# Fitting a minibinder to a nucleotidyl transferase domain

A surface that mixes charged side chains with exposed nonpolar groups poses two problems: a binder must cover the oily parts closely and compensate for any water it strips from the charges. The site here was such a surface, on a polymerase nucleotidyl transferase domain-containing protein from Actinomycetota.

Target sequence: MRDEAYGRGREPAGPDRCSPPERLAEVREFLDRLTRWAATREDIVGLLLVGSYARGAARPDSDVDVVLLTADPAPYLTDAAESDTAEFDIAESDIAESGGTWTGWAGELGLGRLVRTRVWGPLTERRYTLVPGLEVEFGIGGPRWARTDPVDPGTRRVVAEGARTLYDPRRVLAELVRRCRP

Starting minibinder, 72 residues: MTALELFFERAKDAPVISGYIHSQLGPTDEDAREFYRLFREDPGESPAEFFRRVSASDLAEAFYEFLKKKRQ

Modelled complex:
């Protein structure tokens, strides 16, 4: 009955541990790079930082959580070289060690190994390593995730628990955040 | 705090997963209590200890799998 993933135990880390300055600088640099990258693409509707980094409550082992809204999700749900890589029998660990075999969006961002991908309703999770001990989780989806007629209950919870707009050229996220206020 | 409240307080650090669980599965406190009883290390592990024992992502995924299996 017990899931191996859940049974791996760790945490609790000490309750007062905050991310060290070096980790915070790494995350800030990545978020700046991500934001600049998004501005070069016509299809990106918005980027929303969520989770512990959005609350200013990140711990040393916290992931970076970003919702990526796009008019065209499909390119973000595969890495440009992944199908070709499968033909050459290249292991995922080899890709992670090389640090740059991705082409397409993941290569442009310098993402490391793909850790996991899974569909969660309107968002697809794609989780990558960035540097040792730091992962980014993208929730990738279409603009309807941010709809306000009505606001989706899951979206409302995510936003209410802490959100910071990184990129919002059409003010879609600004309207969503306003509508999620009590 | 209820077991469900403790779950979501922790799982908010995995917001994509926990948002989905909240909106699409609508778990109850009884679901969270049952999950805790099935997966705690022993009866002495409190709910507060249990829900923080693993990462937020691992917790949320495990609860999702529990709910999915329970509802089949």
């Amino acid at each position: 009955m017990r899931d191996e993933a859940y049974g791996r135990g760790r945490e609790p880390a000490g309750p007062d541990r905050c991310s060290p300055p070096e980790r915070l600088a790494e995350v800030r640099e990545f978020l700046d790079r991500l934001t600049r990258w998004a501005a070069t693409r016509e299809d990106i509707v918005g980027l929303l930082l969520v989770g512990s980094y959005a609350r200013g409550a990140a711990r040393p082992d916290s992931d970076v959580d970003v919702v990526l809204l796009t008019a065209d999700p499909a390119p973000y749900l595969t890495d440009a070289a992944e199908s070709d890589t499968a033909e050459f029998d290249i292991a995922e660990s080899d890709i992670a060690e090389s640090g740059g075999t991705w082409t397409g969006w993941a290569g442009e961002l310098g993402l490391g190994r793909l850790v996991r991908t899974r569909v969660w309703g309107p968002l697809t999770e794609r989780r990558y390593t960035l540097v040792p001990g730091l992962e980014v989780e993208f929730g990738i989806g279409g603009p309807r995730w941010a709809r306000t007629d009505p606001v989706d209950p899951g979206t409302r919870r995510v936003v209410a628990e802490g959100a910071r707009t990184l990129y919002d050229p059409r003010r879609v996220l600004a309207e969503l955040v306003r509508r999620c206020r009590p | 705090m209820t077991a469900l409240e403790l779950f979501f307080e922790r799982a908010k650090d995995a917001p994509v997963i926990s948002g989905y669980i909240h909106s699409q599965l609508g778990p109850t406190d009884e679901d969270a209590r049952e999950f805790y009883r099935l997966f705690r290390e022993d009866p002495g592990e409190s709910p507060a200890e249990f829900f923080r024992r693993v990462s937020a992502s691992d917790l949320a995924e495990a609860f999702y799998e529990f709910l999915k299996k329970k509802r089949q």

None of these binders was made or tested; all structures and binding effects were computed. Each trial began from the running best, and swaps were carried forward only where stated.

## Trial 1: I17A

Binder Ile17, in helix 2, lay against target Trp120. Predicted affinity with I17A improved over the starting design, and the swap was kept. Alanine still reached Trp120, while binder Asp58 gained a salt bridge to target Arg116 and binder His22 lost its hydrogen bond to target Arg157. A smaller side chain may have let the helix settle better against the indole ring.

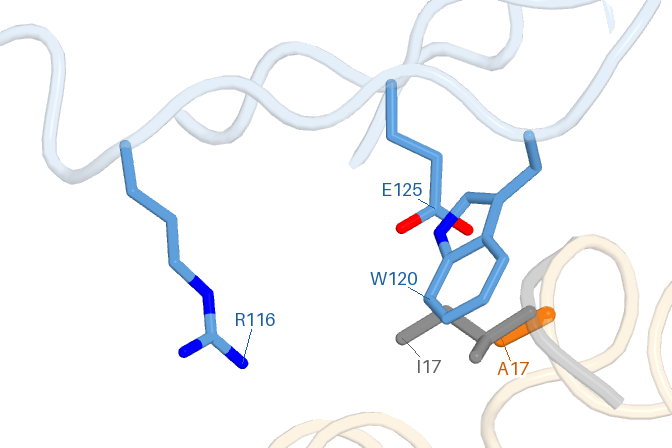
I17A near target Arg116, Trp120 and Glu125, with the old side chain gray, the new one orange and target residues blue. Each close-up shows one of several predicted models, with close polar atoms joined by dashes; the discussion ignores those that don't recur across predictions.

## Trial 2: F8D and A62V

Binder Phe8 in helix 1 grazed target Arg157, and binder Ala62 in helix 5 rested on target Tyr6. Under F8D and A62V, computed affinity held steady. Asp8 formed a salt bridge with Arg157, and Val62 stayed on Tyr6. The new ion pair perhaps only repaid the cost of shedding water.

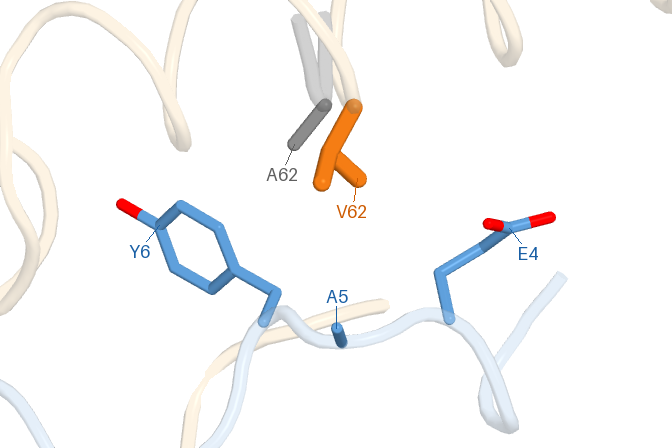
A62V beside target Glu4, Ala5 and Tyr6.

## Trial 3: A17F

Binder Ala17 met target Trp120 with just a methyl group. With A17F, the binder was predicted to bind less avidly. Phenylalanine also touched Trp120, but the pose shifted and binder Pro15 lost target Val158. Despite new contacts elsewhere, bulk here seemed to hinder seating, consistent with alanine also outdoing isoleucine.

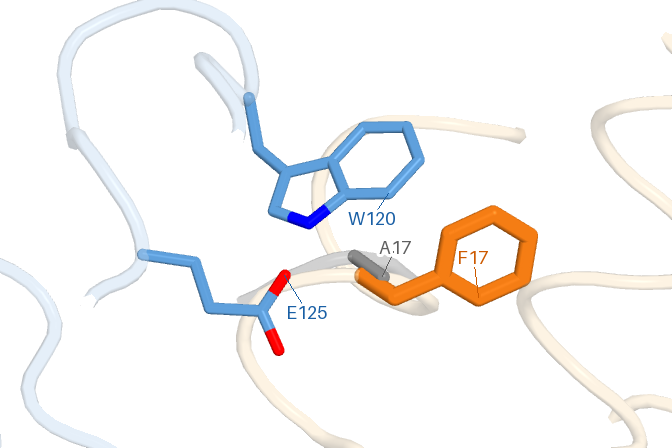
A17F beside target Trp120 and Glu125.

## Trial 4: V54M

Val54, in a binder loop, leaned on target Tyr6. When V54M was introduced, modeled binding stayed put. Methionine found no lasting target contact, suggesting that the valine's contact had contributed little.

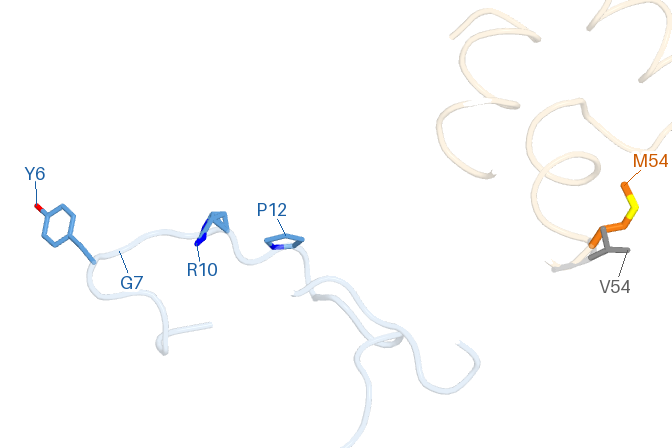
V54M near target Tyr6, Gly7, Arg10 and Pro12.

## Trial 5: V54S

V54S replaced the same binder valine, next to target Tyr6, with a small polar residue. The modeled complex suggested no change in binding. Serine likewise had no stable partner, so this position appeared tolerant of both size and polarity.

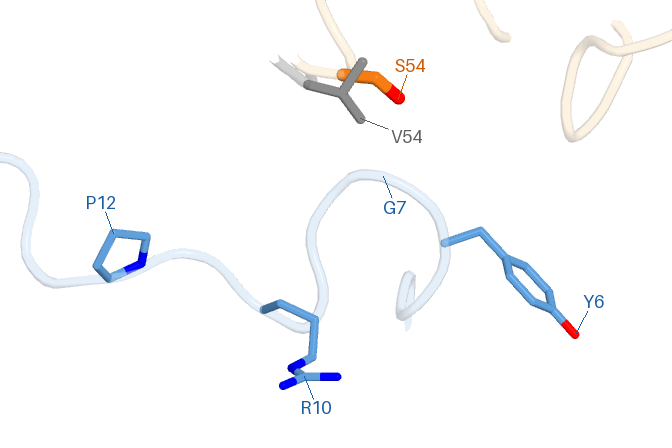
V54S near target Tyr6, Gly7, Arg10 and Pro12.

## Trial 6: G19H

Binder Gly19, in helix 2, brushed target Gly154, Arg157 and Val158. The G19H variant was expected to bind far less tightly than the running best. Histidine pressed on Gly154, and binder Ser23 lost contact with target Pro153. The ring probably needed more room than the gap between the helices allowed.

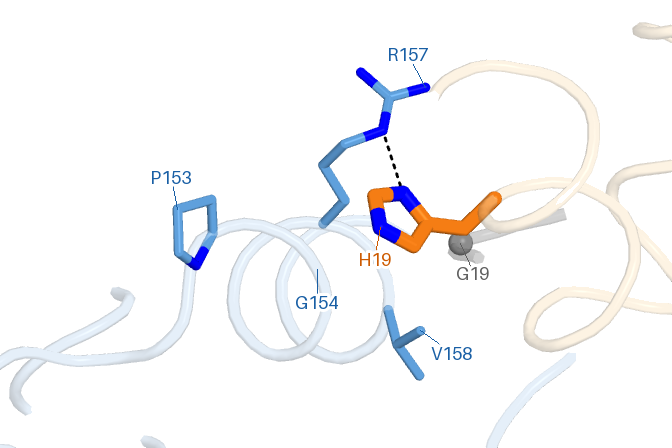
G19H facing target Pro153, Gly154, Arg157 and Val158.

## Trial 7: S23E

Binder Ser23, one turn farther along helix 2, touched target Pro153. Predicted affinity with S23E improved over the running best, and the swap joined I17A. Glutamate covered both Pro153 and target Gly154, and binder His22 regained its hydrogen bond to target Arg157. The larger side chain plausibly offered more packing surface, since glutamate has nonpolar carbons beneath its charged tip.

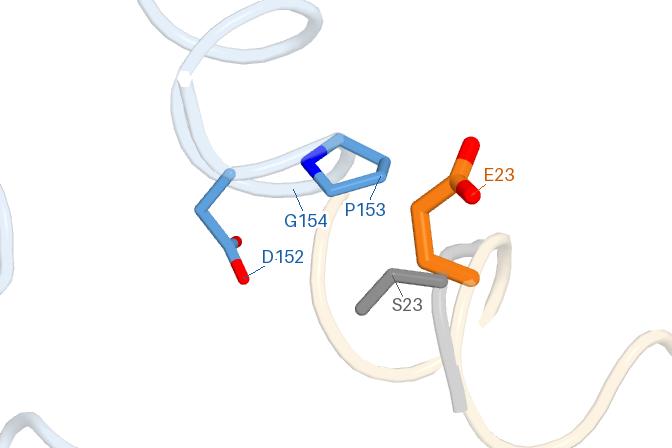
S23E beside target Asp152, Pro153 and Gly154.

## Trial 8: D58Y

Binder Asp58, in helix 5, formed salt bridges with target Arg116 and Arg127. Under D58Y, computed affinity remained about level. Tyrosine gave up both bridges and only skimmed target Ala5, Tyr6 and Arg116. Those ion pairs may have been worth little, as often happens where water competes for the charges.

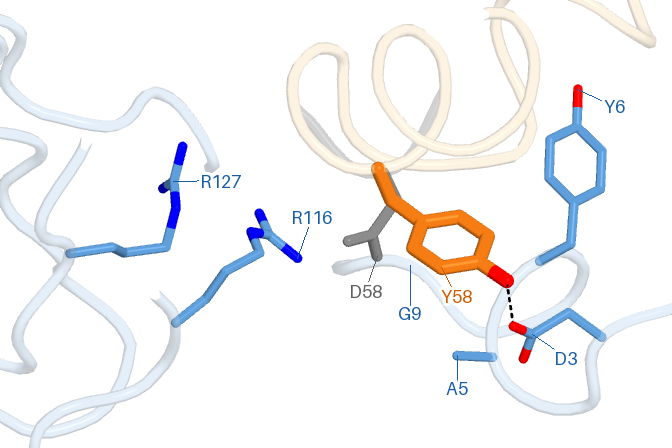
D58Y near target Ala5, Tyr6, Arg116 and Arg127.

## Trial 9: P15Y

Binder Pro15, in helix 2, nestled against target Val50, Gly51 and Asp65. With P15Y, the binder was predicted to bind far less avidly. The variant could not be placed reliably, so its contacts were unknown. Tyrosine probably overfilled a space suited to proline's compact ring, and losing proline's backbone restraint may also have mattered.

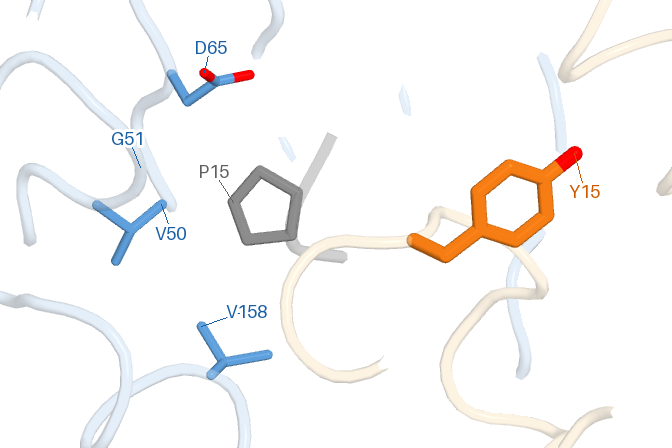
P15Y laid onto the earlier design's pose, with target Val50, Gly51, Asp65 and Val158.

## Trial 10: Y20L and L59Y

Binder Tyr20 in helix 2 lay across target Trp120 and Gly121, while binder Leu59 in helix 5 touched target Tyr6. When Y20L and L59Y were introduced, modeled binding fell sharply. No trustworthy arrangement of the complex emerged. Removing an aromatic partner from Trp120 or crowding Tyr6 could have been responsible, but neither swap was tried alone.

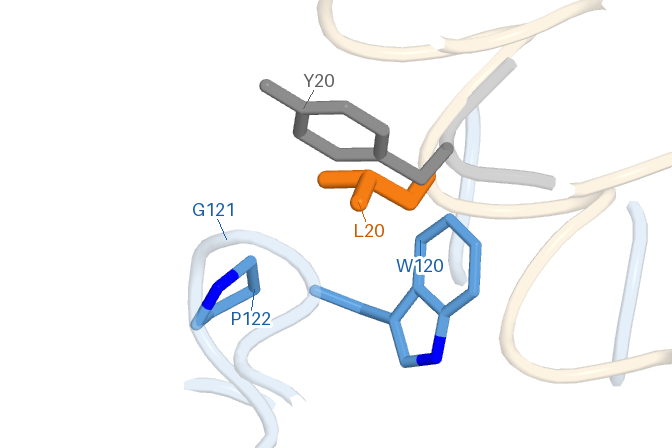
Y20L with target Trp120, Gly121 and Pro122.

## Trial 11: F8L and E23T

Binder Phe8 scarcely reached target Arg157, and binder Glu23 rested on target Pro153 and Gly154. The modeled complex suggested that F8L with E23T left binding much the same. Both replacements preserved those contacts. Neutral threonine apparently stood in for glutamate, pointing to packing more than charge.

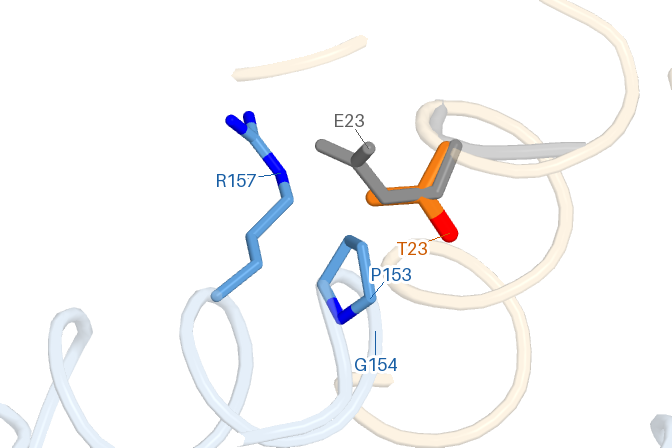
E23T beside target Pro153, Gly154 and Arg157.

## Trial 12: G19A and R52D

Binder Gly19 lightly touched target Gly154 and Arg157, while binder Arg52, in helix 4, sat near the like charge of target Arg59. The G19A and R52D variant was expected to bind more tightly than the running best, and both swaps were kept.

Ala19 fitted against Gly154 and Arg157, and Asp52 formed a salt bridge with Arg59. A helix-favoring alanine may have filled a gap too narrow for histidine, while the charge reversal may have turned repulsion into attraction. Their contributions could not be separated.

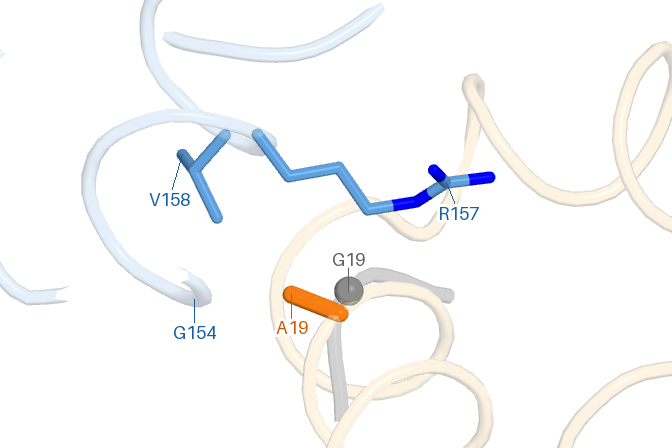
G19A facing target Gly154, Arg157 and Val158.

## Trial 13: E23F

Binder Glu23 now contacted only target Pro153. Predicted affinity with E23F showed no real departure from the running best. Phenylalanine spread over target Pro153, Gly154 and Arg157, but that arginine lost its packing with binder Ala19 and its hydrogen bond with binder His22. Gains and losses may have canceled.

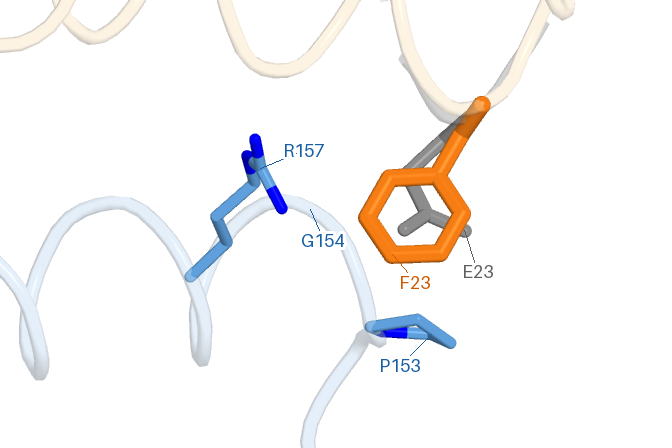
E23F beside target Pro153, Gly154 and Arg157.

## Trial 14: S55M and D58S

Ser55, in a binder loop, had no regular target partner, whereas binder Asp58 paired with target Arg116 and Arg127. Under S55M and D58S, computed affinity held steady. Met55 grazed target Asp61 and Asp63, and Ser58 kept neither salt bridge. As with D58Y, the bridges seemed dispensable.

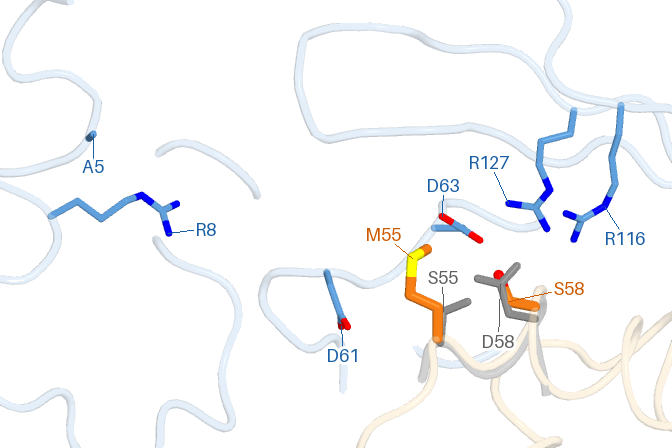
D58S and S55M near target Asp61, Asp63, Arg116 and Arg127.

## Trial 15: E34D

Binder Glu34, in helix 3, made no persistent contact with the target. With E34D, the binder was predicted to bind much as before. Aspartate kept the charge and also stayed clear of the target, which likely explained the result.

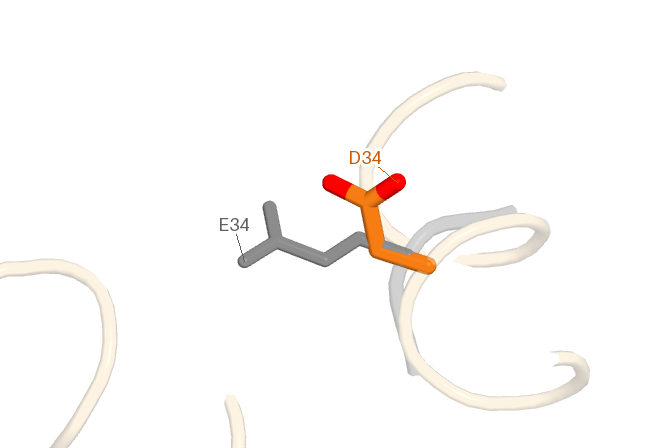
E34D, with no target residue close enough to draw.

## The overall best design

The best design came from trial 12 and carried I17A, G19A, S23E and R52D. Its predicted binding was far better than that of the start, and its interface was modeled with confidence.

Final sequence: MTALELFFERAKDAPVASAYIHEQLGPTDEDAREFYRLFREDPGESPAEFFDRVSASDLAEAFYEFLKKKRQ

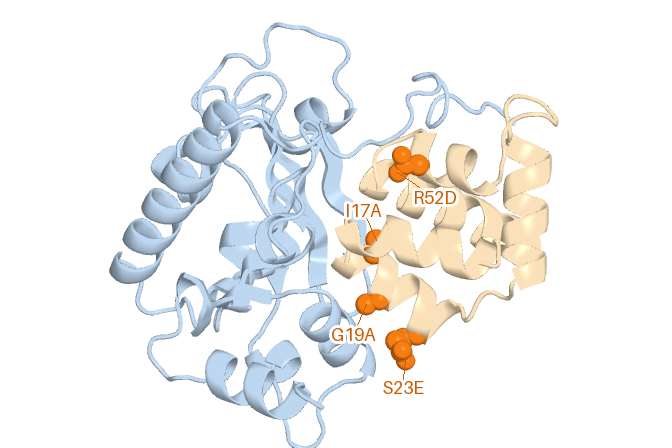
The final complex, with the target pale blue, the binder pale orange and side chains that differ from the start as orange spheres.

## What this target wants from a binder

The predictions favored a closely fitted helix 2. Binder Pro15 sat against target Val50, Gly51 and Val158, while binder Val16, Ala17 and Tyr20, joined by Tyr64 from helix 5, gathered around target Trp120. Small side chains suited binder positions 17 and 19. Position 23 did better with something larger than serine against target Pro153, with no evident need for charge.

Around this core, the favored design set acids opposite arginines: binder Asp13, Glu49 and Asp52 faced target Arg55, Arg10 and Arg59, respectively, and binder Glu61 and Glu65 faced target Arg118. None of these pairs was varied alone, and salt bridges at binder positions 8 and 58 made little apparent difference.

The predictions argued against bulky residues at binder positions 15, 17 and 19, and against combining Y20L with L59Y.